The starting design was a nanobody modelled against the archaeal 50S ribosomal protein L30e. Both the structures and the effects of each sequence change were inferred by computation, not measured. Numbering runs sequentially along each chain.

Target: MPIRLTRFHTPEERAVIERISQEVSVVKETGEIVYGAESTIQALQTETAQIVLITRYGKREIINKLKYLCKLSDTPFFMFPGDVRELGEACDRSHGISALAVLNPGSSDILKLNQGEDIESR

Starting nanobody: EVQLVESGGGLVQAGGSLRLSCVASGITQGLVWVAWYRQPPGNERDWVATIFLSTKYYADSVKGRFTVSRDNAKNTLYLQMNSLEPEDTATYYCWDGNYEIWGQGTLVTVSS

This is the structural model for those sequences.
Amino acid sequence: MPIRLTRFHTPEERAVIERISQEVSVVKETGEIVYGAESTIQALQTETAQIVLITRYGKREIINKLKYLCKLSDTPFFMFPGDVRELGEACDRSHGISALAVLNPGSSDILKLNQGEDIESR
Amino acid sequence: EVQLVESGGGLVQAGGSLRLSCVASGITQGLVWVAWYRQPPGNERDWVATIFLSTKYYADSVKGRFTVSRDNAKNTLYLQMNSLEPEDTATYYCWDGNYEIWGQGTLVTVSS
């Protein structure tokens, strides 16, 4: 199911949001994921996070803390181009989420966000 | 500290071609969400092209003439500009959506 967008997004932002929603859905079914800033911090501190998603439009203090912890733990992160409600909806949750950590990607391609896969010219 | 540095701008005649480069330094992961913007003299900054993972997006005004690409081994984003028109005159900026940073810009002037 496509997520419901509550703010204006450019076509490329919309495509990113939809792609992330698809990959998160696969992680939910075949992998392991934790939601929210506190659970994400814990995953970073215990070095169990393989990648972190962070809302671009959340509280700046929380974003900066998460980016810092990702740097300290050498954990890749991706800035989700939506607000807390849109990330929550991408995760099929009833309330907003400022961040999440993927502990096991399962069969998803979510880890491609940290490597900049060889992307060929078209 | 993460930095983006554009290069390759200059003066070119209409119908000509130019290749812009944007080198990222200080990064700890790949370039996964990167874009080109341009600011014509006296106007607002406009979106030109984006790479997200394996997908490329282009503004209607540049489709078929511009090609965005990247070289992960060099942490470099490219913009190949063909069939240039005077309306393409602008300062071109590189942007990274993950690190939330801009480059300093490189000026492209297309003369008739």

The nanobody lay across a target strand and its neighbouring helices. Its Val32, Trp33 and Phe52 gathered around the target's Phe78, while Gln29 and Asn98 hydrogen-bonded to the strand's backbone. In CDR2, Thr50 and Tyr57 rested against target Glu12, and Leu53 against Leu113. In CDR3, Tyr99 met target Phe77, and Glu100 formed salt bridges with Arg60 and Lys67.

## Variant 1: W33F

W33F was predicted to strengthen binding and became the running best. The smaller CDR1 ring kept the target's Phe78 and Pro81 but exchanged Arg56 for Val16, suggesting a comfortable fit on the nonpolar part of this surface.

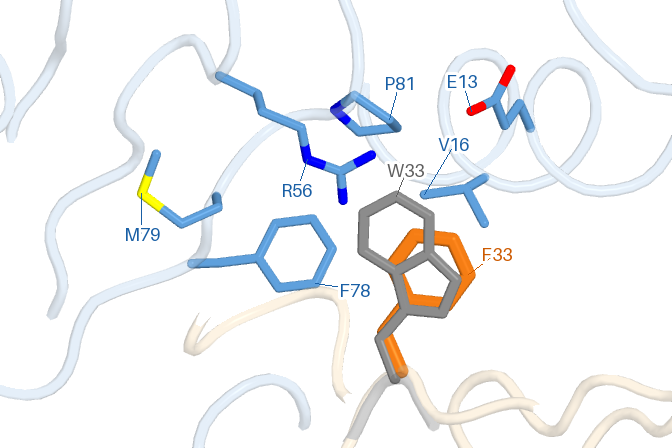
W33F near target Val16, Arg56, Phe78 and Pro81, with the old side chain gray, the new one orange and target residues blue. Here and below, any dashes link polar atoms that lie close in one sampled model; the text counts only contacts that most of the models share.

## Variant 2: Y57F

Y57F left the modelled interface about as good as before and was not kept. Either ring lay against the target's Glu12 and Ala15, so the hydroxyl appeared to contribute little.

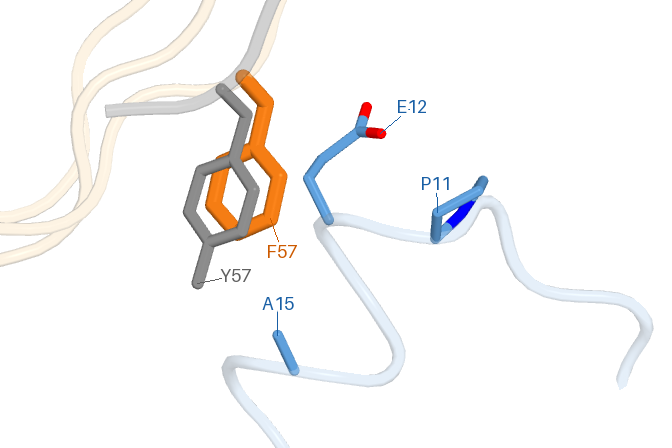
Y57F beside target Pro11, Glu12 and Ala15.

## Variant 3: V32K/L53T/E100R

V32K/L53T/E100R was predicted to weaken binding severely, and no reliable pose emerged. Val32 and Leu53 had both contacted the target's Leu113, and Glu100 had paired with its Arg60 and Lys67. Polar replacements in that packing and a reversed charge were all plausible causes.

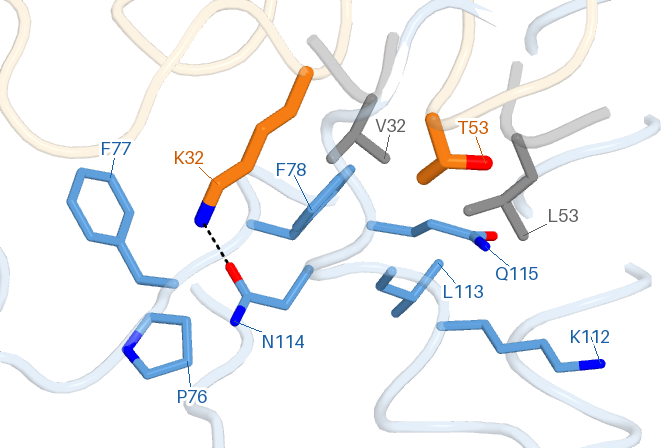
V32K and L53T with target Phe78, Lys112, Leu113 and Gln115.

## Variant 4: F52Y/Y99F

With F52Y/Y99F, the modelled interface deteriorated sharply and the nanobody shifted. Phe52 had nestled among the target's Val16, Arg19, Phe78 and Leu113. Tyr52 kept only Val16 of these, reaching Pro81 and hydrogen-bonding to the Met79 backbone. Phe99 still met target Phe77, making the added hydroxyl the likelier culprit.

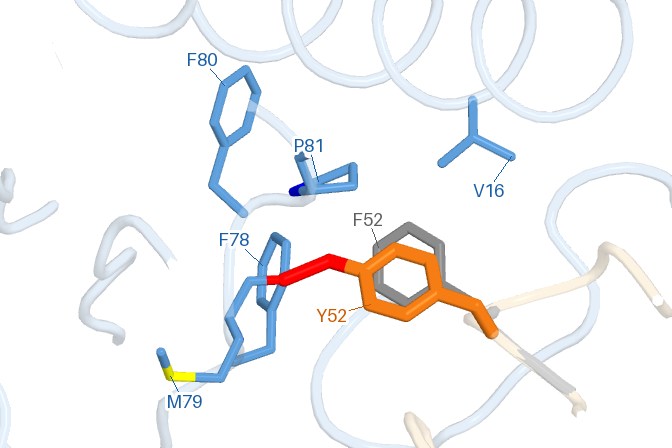
F52Y near target Val16, Phe78, Met79 and Pro81, with the old binder laid onto the new pose.

## Variant 5: L53F/N98L/Y99D

L53F/N98L/Y99D was predicted to diminish binding greatly, leaving the placement uncertain. Leucine cannot make the side-chain hydrogen bonds that Asn98 had made to the backbone of target Phe77 and Met79. The variant also removed the ring at binder position 99 and enlarged residue 53, so the blame could not be assigned.

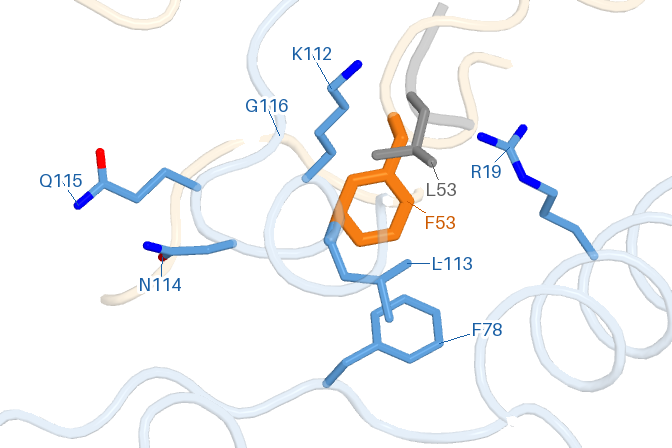
L53F with target Arg19, Lys112 and Leu113.

## Variant 6: G97Y

G97Y made no appreciable difference to predicted binding and was set aside. The hydrogen bond to target Arg56 came from the binder's backbone and survived. Neighbouring Asn98 lost the target's Phe77 but gained a bond to Lys67, perhaps an even trade.

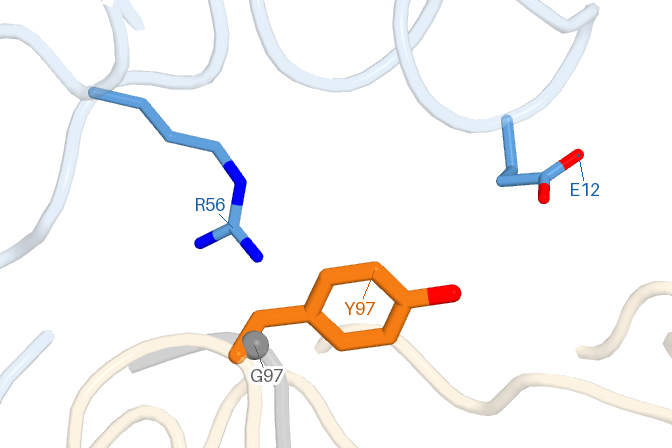
G97Y with target Glu12 and Arg56.

## Variant 7: V32A/F52Y

The modelled interface deteriorated badly under V32A/F52Y, and the pose moved. Ala32 retained the target's Phe78 but lost Leu113 and Gln115. Tyr52 again left Arg19 and Leu113 for Pro81. This repetition suggested that the site accommodates a hydroxyl poorly, although F52Y was not tested alone.

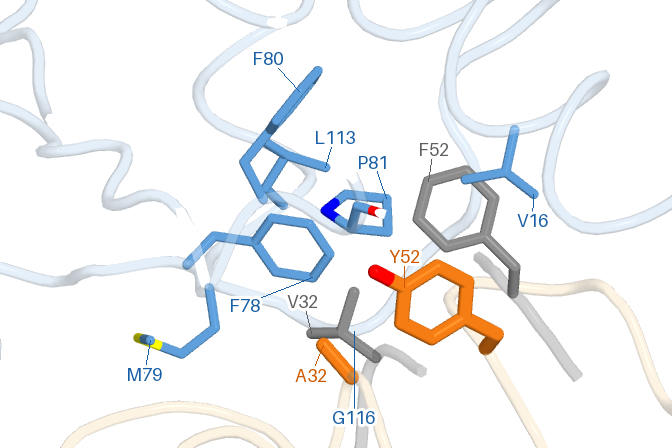
F52Y and V32A among target Val16, Phe78, Pro81 and Leu113.

## Variant 8: L53A

L53A was predicted to weaken binding. Alanine still touched the target's Leu113 but no longer reached Lys112, and new contacts elsewhere did not compensate. Leucine's longer nonpolar side chain probably covered this helix more fully.

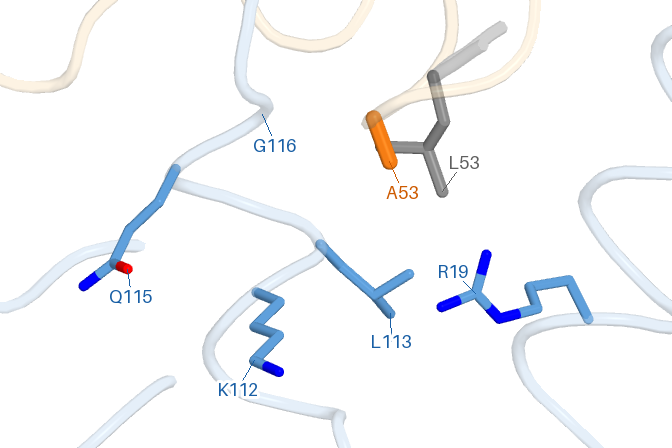
L53A beside target Lys112 and Leu113.

## Variant 9: L31F/N98L/E100Y

L31F/N98L/E100Y was predicted to weaken binding drastically, with no dependable docking. Leu31 had only grazed the target's Gln115, so the likelier causes were the loss of Asn98's amide and of Glu100's charge, both of which had served polar contacts.

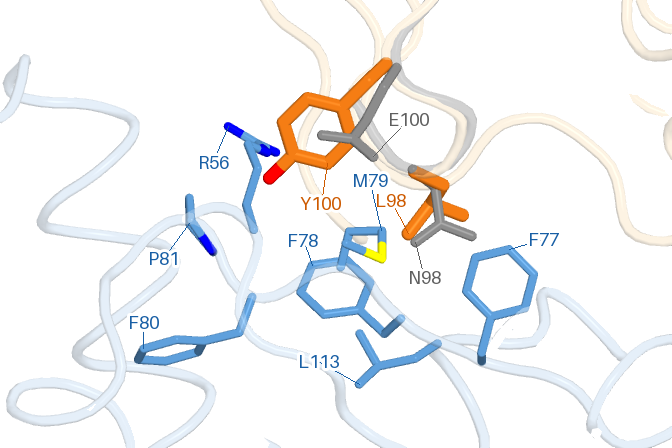
N98L and E100Y near target Arg56, Phe77, Phe78 and Met79, with the variant laid onto the earlier design's pose.

## Variant 10: L31N/Y57R/Y99W

For L31N/Y57R/Y99W, the modelled interface deteriorated greatly and the pose changed. Asn31 made no consistent contact. Arg57 lost the target's Ala15 and lay against Glu12 without forming a salt bridge, while Trp99 stayed on Phe77. The binder's Phe33 also lost target Pro81, but no single change explained the size of the decline.

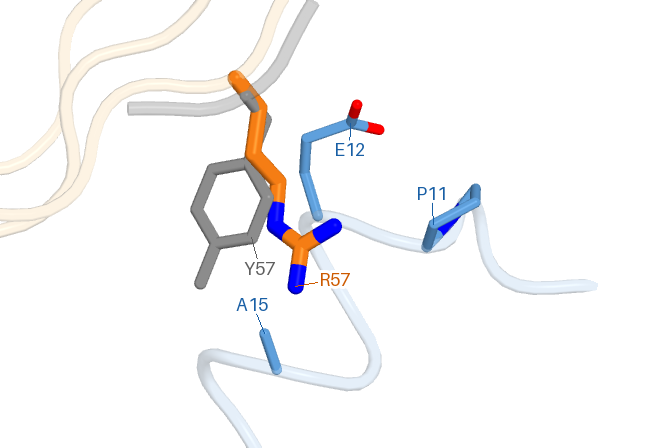
Y57R beside target Pro11, Glu12 and Ala15.

## Variant 11: G30P/L53M/N98L

G30P/L53M/N98L was predicted to diminish binding steeply, and the complex could not be modelled with confidence. Proline would restrict CDR1 near the target's Asn114, and methionine would reshape the contact with Leu113. Every variant carrying N98L had now lacked a reliable pose, though always alongside other mutations.

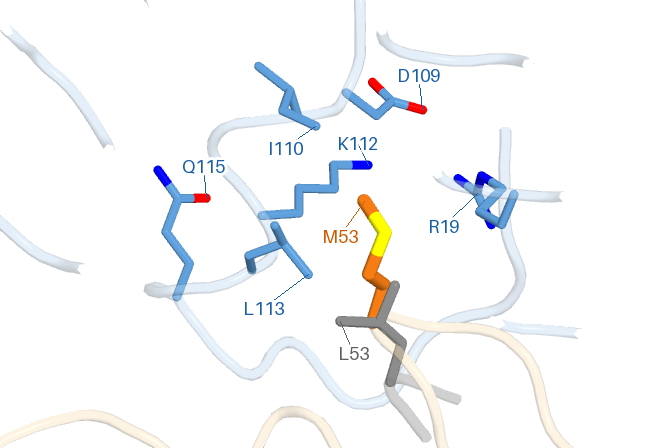
L53M with target Arg19, Lys112 and Leu113.

## Variant 12: T50I/Y99P

T50I/Y99P caused a large predicted weakening of binding and gave no trustworthy pose. Isoleucine replaced a small polar residue next to the target's charged Glu12. Proline removed the ring that had met target Phe77 and may have distorted CDR3. Either could have been responsible.

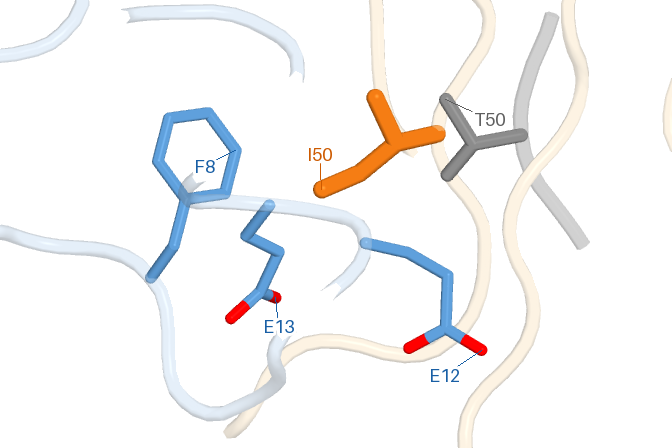
T50I near target Phe8, Glu12 and Glu13.

## Variant 13: F33Y/G97Y

F33Y/G97Y was predicted to boost binding and became the running best. Tyr33 preserved the packing on target Val16, Phe78 and Pro81 and added a hydrogen bond to Glu12, whereas Tyr97 only brushed Arg56 and Met79. Since G97Y alone had been neutral, Tyr33 was the likelier source of the gain, though the two may have cooperated.

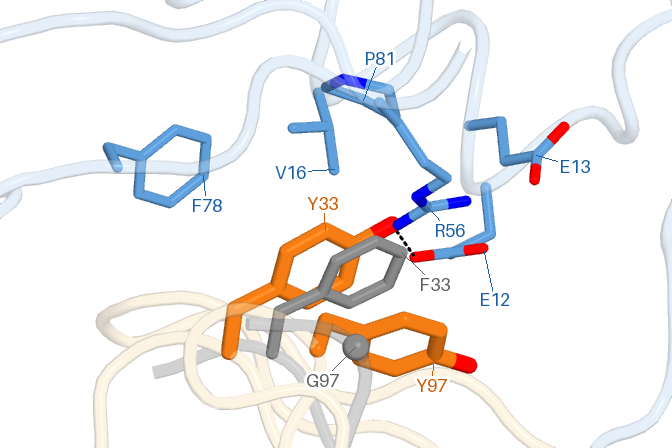
F33Y and G97Y with target Glu12, Val16, Arg56, Phe78 and Pro81.

## Variant 14: V32T/K56P/Y57F

The modelled interface improved with V32T/K56P/Y57F, and all three mutations were carried forward. Threonine, similar in shape to valine, kept the contacts with target Leu113, Asn114 and Gln115 while adding a hydrogen bond to the Leu113 backbone. Phe57 packed as tyrosine had, and residue 56 remained without a stable contact. The new bond was an attractive explanation, but proline might also have stiffened CDR2.

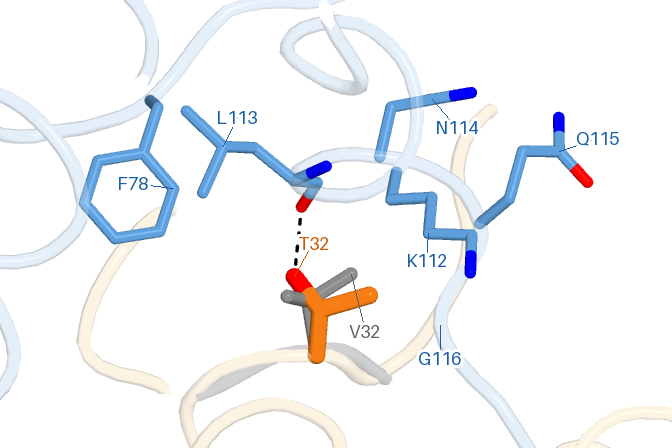
V32T beside target Leu113, Asn114 and Gln115.

## Variant 15: T32V/Y33F

T32V/Y33F was predicted to weaken binding relative to the new running best. Removing both hydroxyls cost residue 32 its bond to the target's Leu113 backbone and residue 33 its contact with Glu12, by then a packing contact only. This supported the value of the pair without separating their contributions.

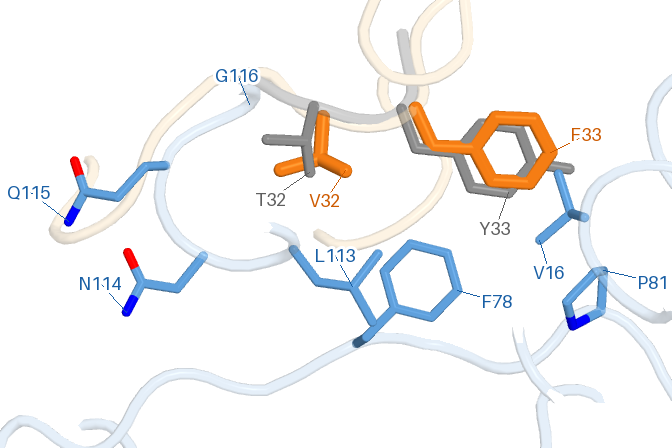
T32V and Y33F with target Val16, Phe78, Pro81 and Leu113.

## Variant 16: S54N

On its own, S54N was predicted to diminish binding. Serine had lightly touched the target's Glu117 and Ile119, while asparagine packed against Asp118 and hydrogen-bonded to it. The contacts did not explain the decline, and an added hydrogen bond was evidently no guarantee of a gain.

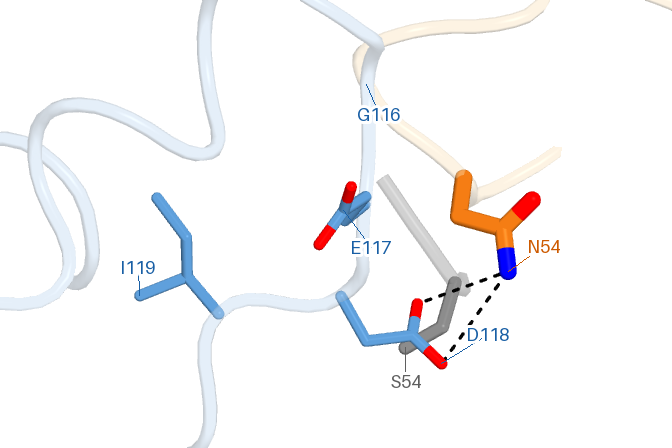
S54N near target Glu117, Asp118 and Ile119.

## Variant 17: G30N/Y33W

Predicted binding was essentially unchanged by G30N/Y33W, so the running best stood. Asn30 preserved the main-chain hydrogen bond with target Asn114. Trp33 gave up Glu12 but reached Arg56 and Pro81 while keeping Val16 and Phe78. Tryptophan's standing at this position therefore seemed to depend on the surrounding mutations.

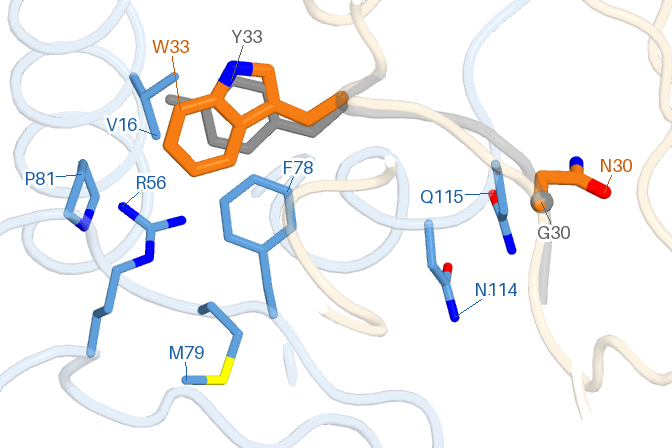
Y33W and G30N with target Val16, Arg56, Phe78, Pro81 and Asn114.

## Variant 18: T32H/Y99K

T32H/Y99K made the modelled interface deteriorate substantially. His32 retained the bond to the target's Leu113 backbone but lost Gln115, and nearby Gly30 lost its bond to target Asn114. Lys99 gave up both the packing on target Phe77 and a backbone hydrogen bond to Lys67. Crowding in CDR1 and a positive charge near Lys67 may both have contributed.

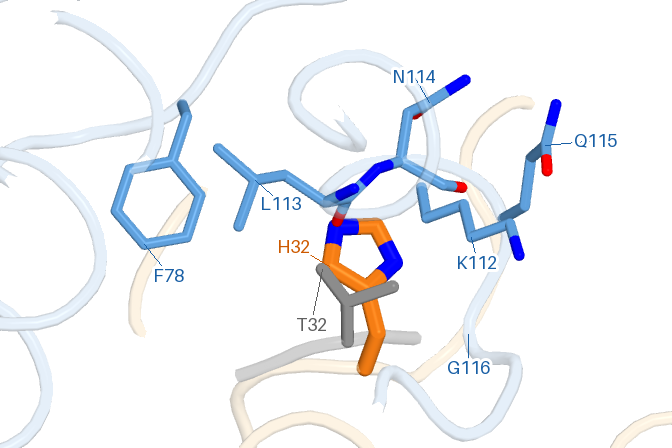
T32H beside target Leu113, Asn114 and Gln115.

## Variant 19: Q29P/F57Y/E100D

Q29P/F57Y/E100D was predicted to weaken binding considerably. Pro29 lost the target's Pro76 and Phe77, including the hydrogen bond to the strand, and Gly30 lost its bond to target Asn114. The shorter Asp100 paired with target Arg56 instead of Arg60 and Lys67. Tyr57 lost Ala15, but this exchange had been neutral earlier, which pointed toward the other two mutations.

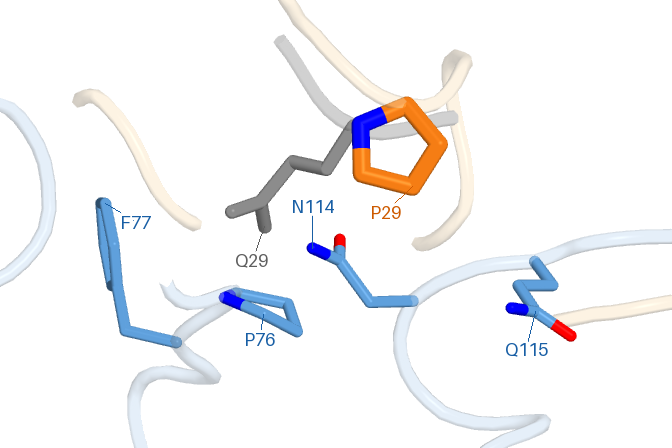
Q29P near target Pro76, Phe77, Asn114 and Gln115.

## What the predictions favor

The best design overall was variant 14, which carried V32T/W33Y/K56P/Y57F/G97Y relative to the start. Its interface was confidently modelled, and it was predicted to bind far more strongly than the starting nanobody.

Final nanobody: EVQLVESGGGLVQAGGSLRLSCVASGITQGLTYVAWYRQPPGNERDWVATIFLSTPFYADSVKGRFTVSRDNAKNTLYLQMNSLEPEDTATYYCWDYNYEIWGQGTLVTVSS

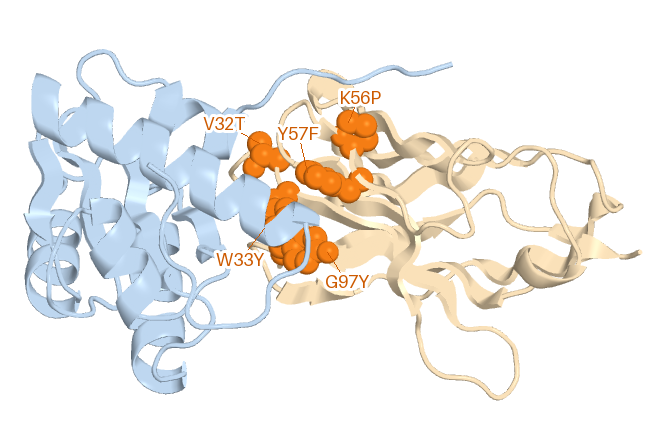
The final complex, with the target pale blue, the binder pale orange and side chains that differ from the start as orange spheres.

The predictions favored an aromatic centre over the target's Val16 and Phe78, with phenylalanine at binder position 52 and an aromatic ring at 33, tyrosine in the best design. Beside the target's Leu113, they favored leucine at 53 and a compact, branched residue at 32, where threonine could also bond to the backbone. Position 57 accepted either phenylalanine or tyrosine against target Glu12 and Ala15.

Around that centre, the favored designs kept Gln29 and Asn98 for hydrogen bonds to the target strand, Tyr99 against target Phe77, and Glu100 to reach Arg60 and Lys67. Framework residues Arg70 and Asn72 added hydrogen bonds along the target's C-terminal segment but were never varied.

The clearest changes to avoid were alanine at 53 and asparagine at 54, each unfavorable alone. The predictions also argued against tyrosine at 52, leucine at 98, proline at 29 or 30, and replacing Tyr99 or Glu100, although that evidence came entirely from combined mutations.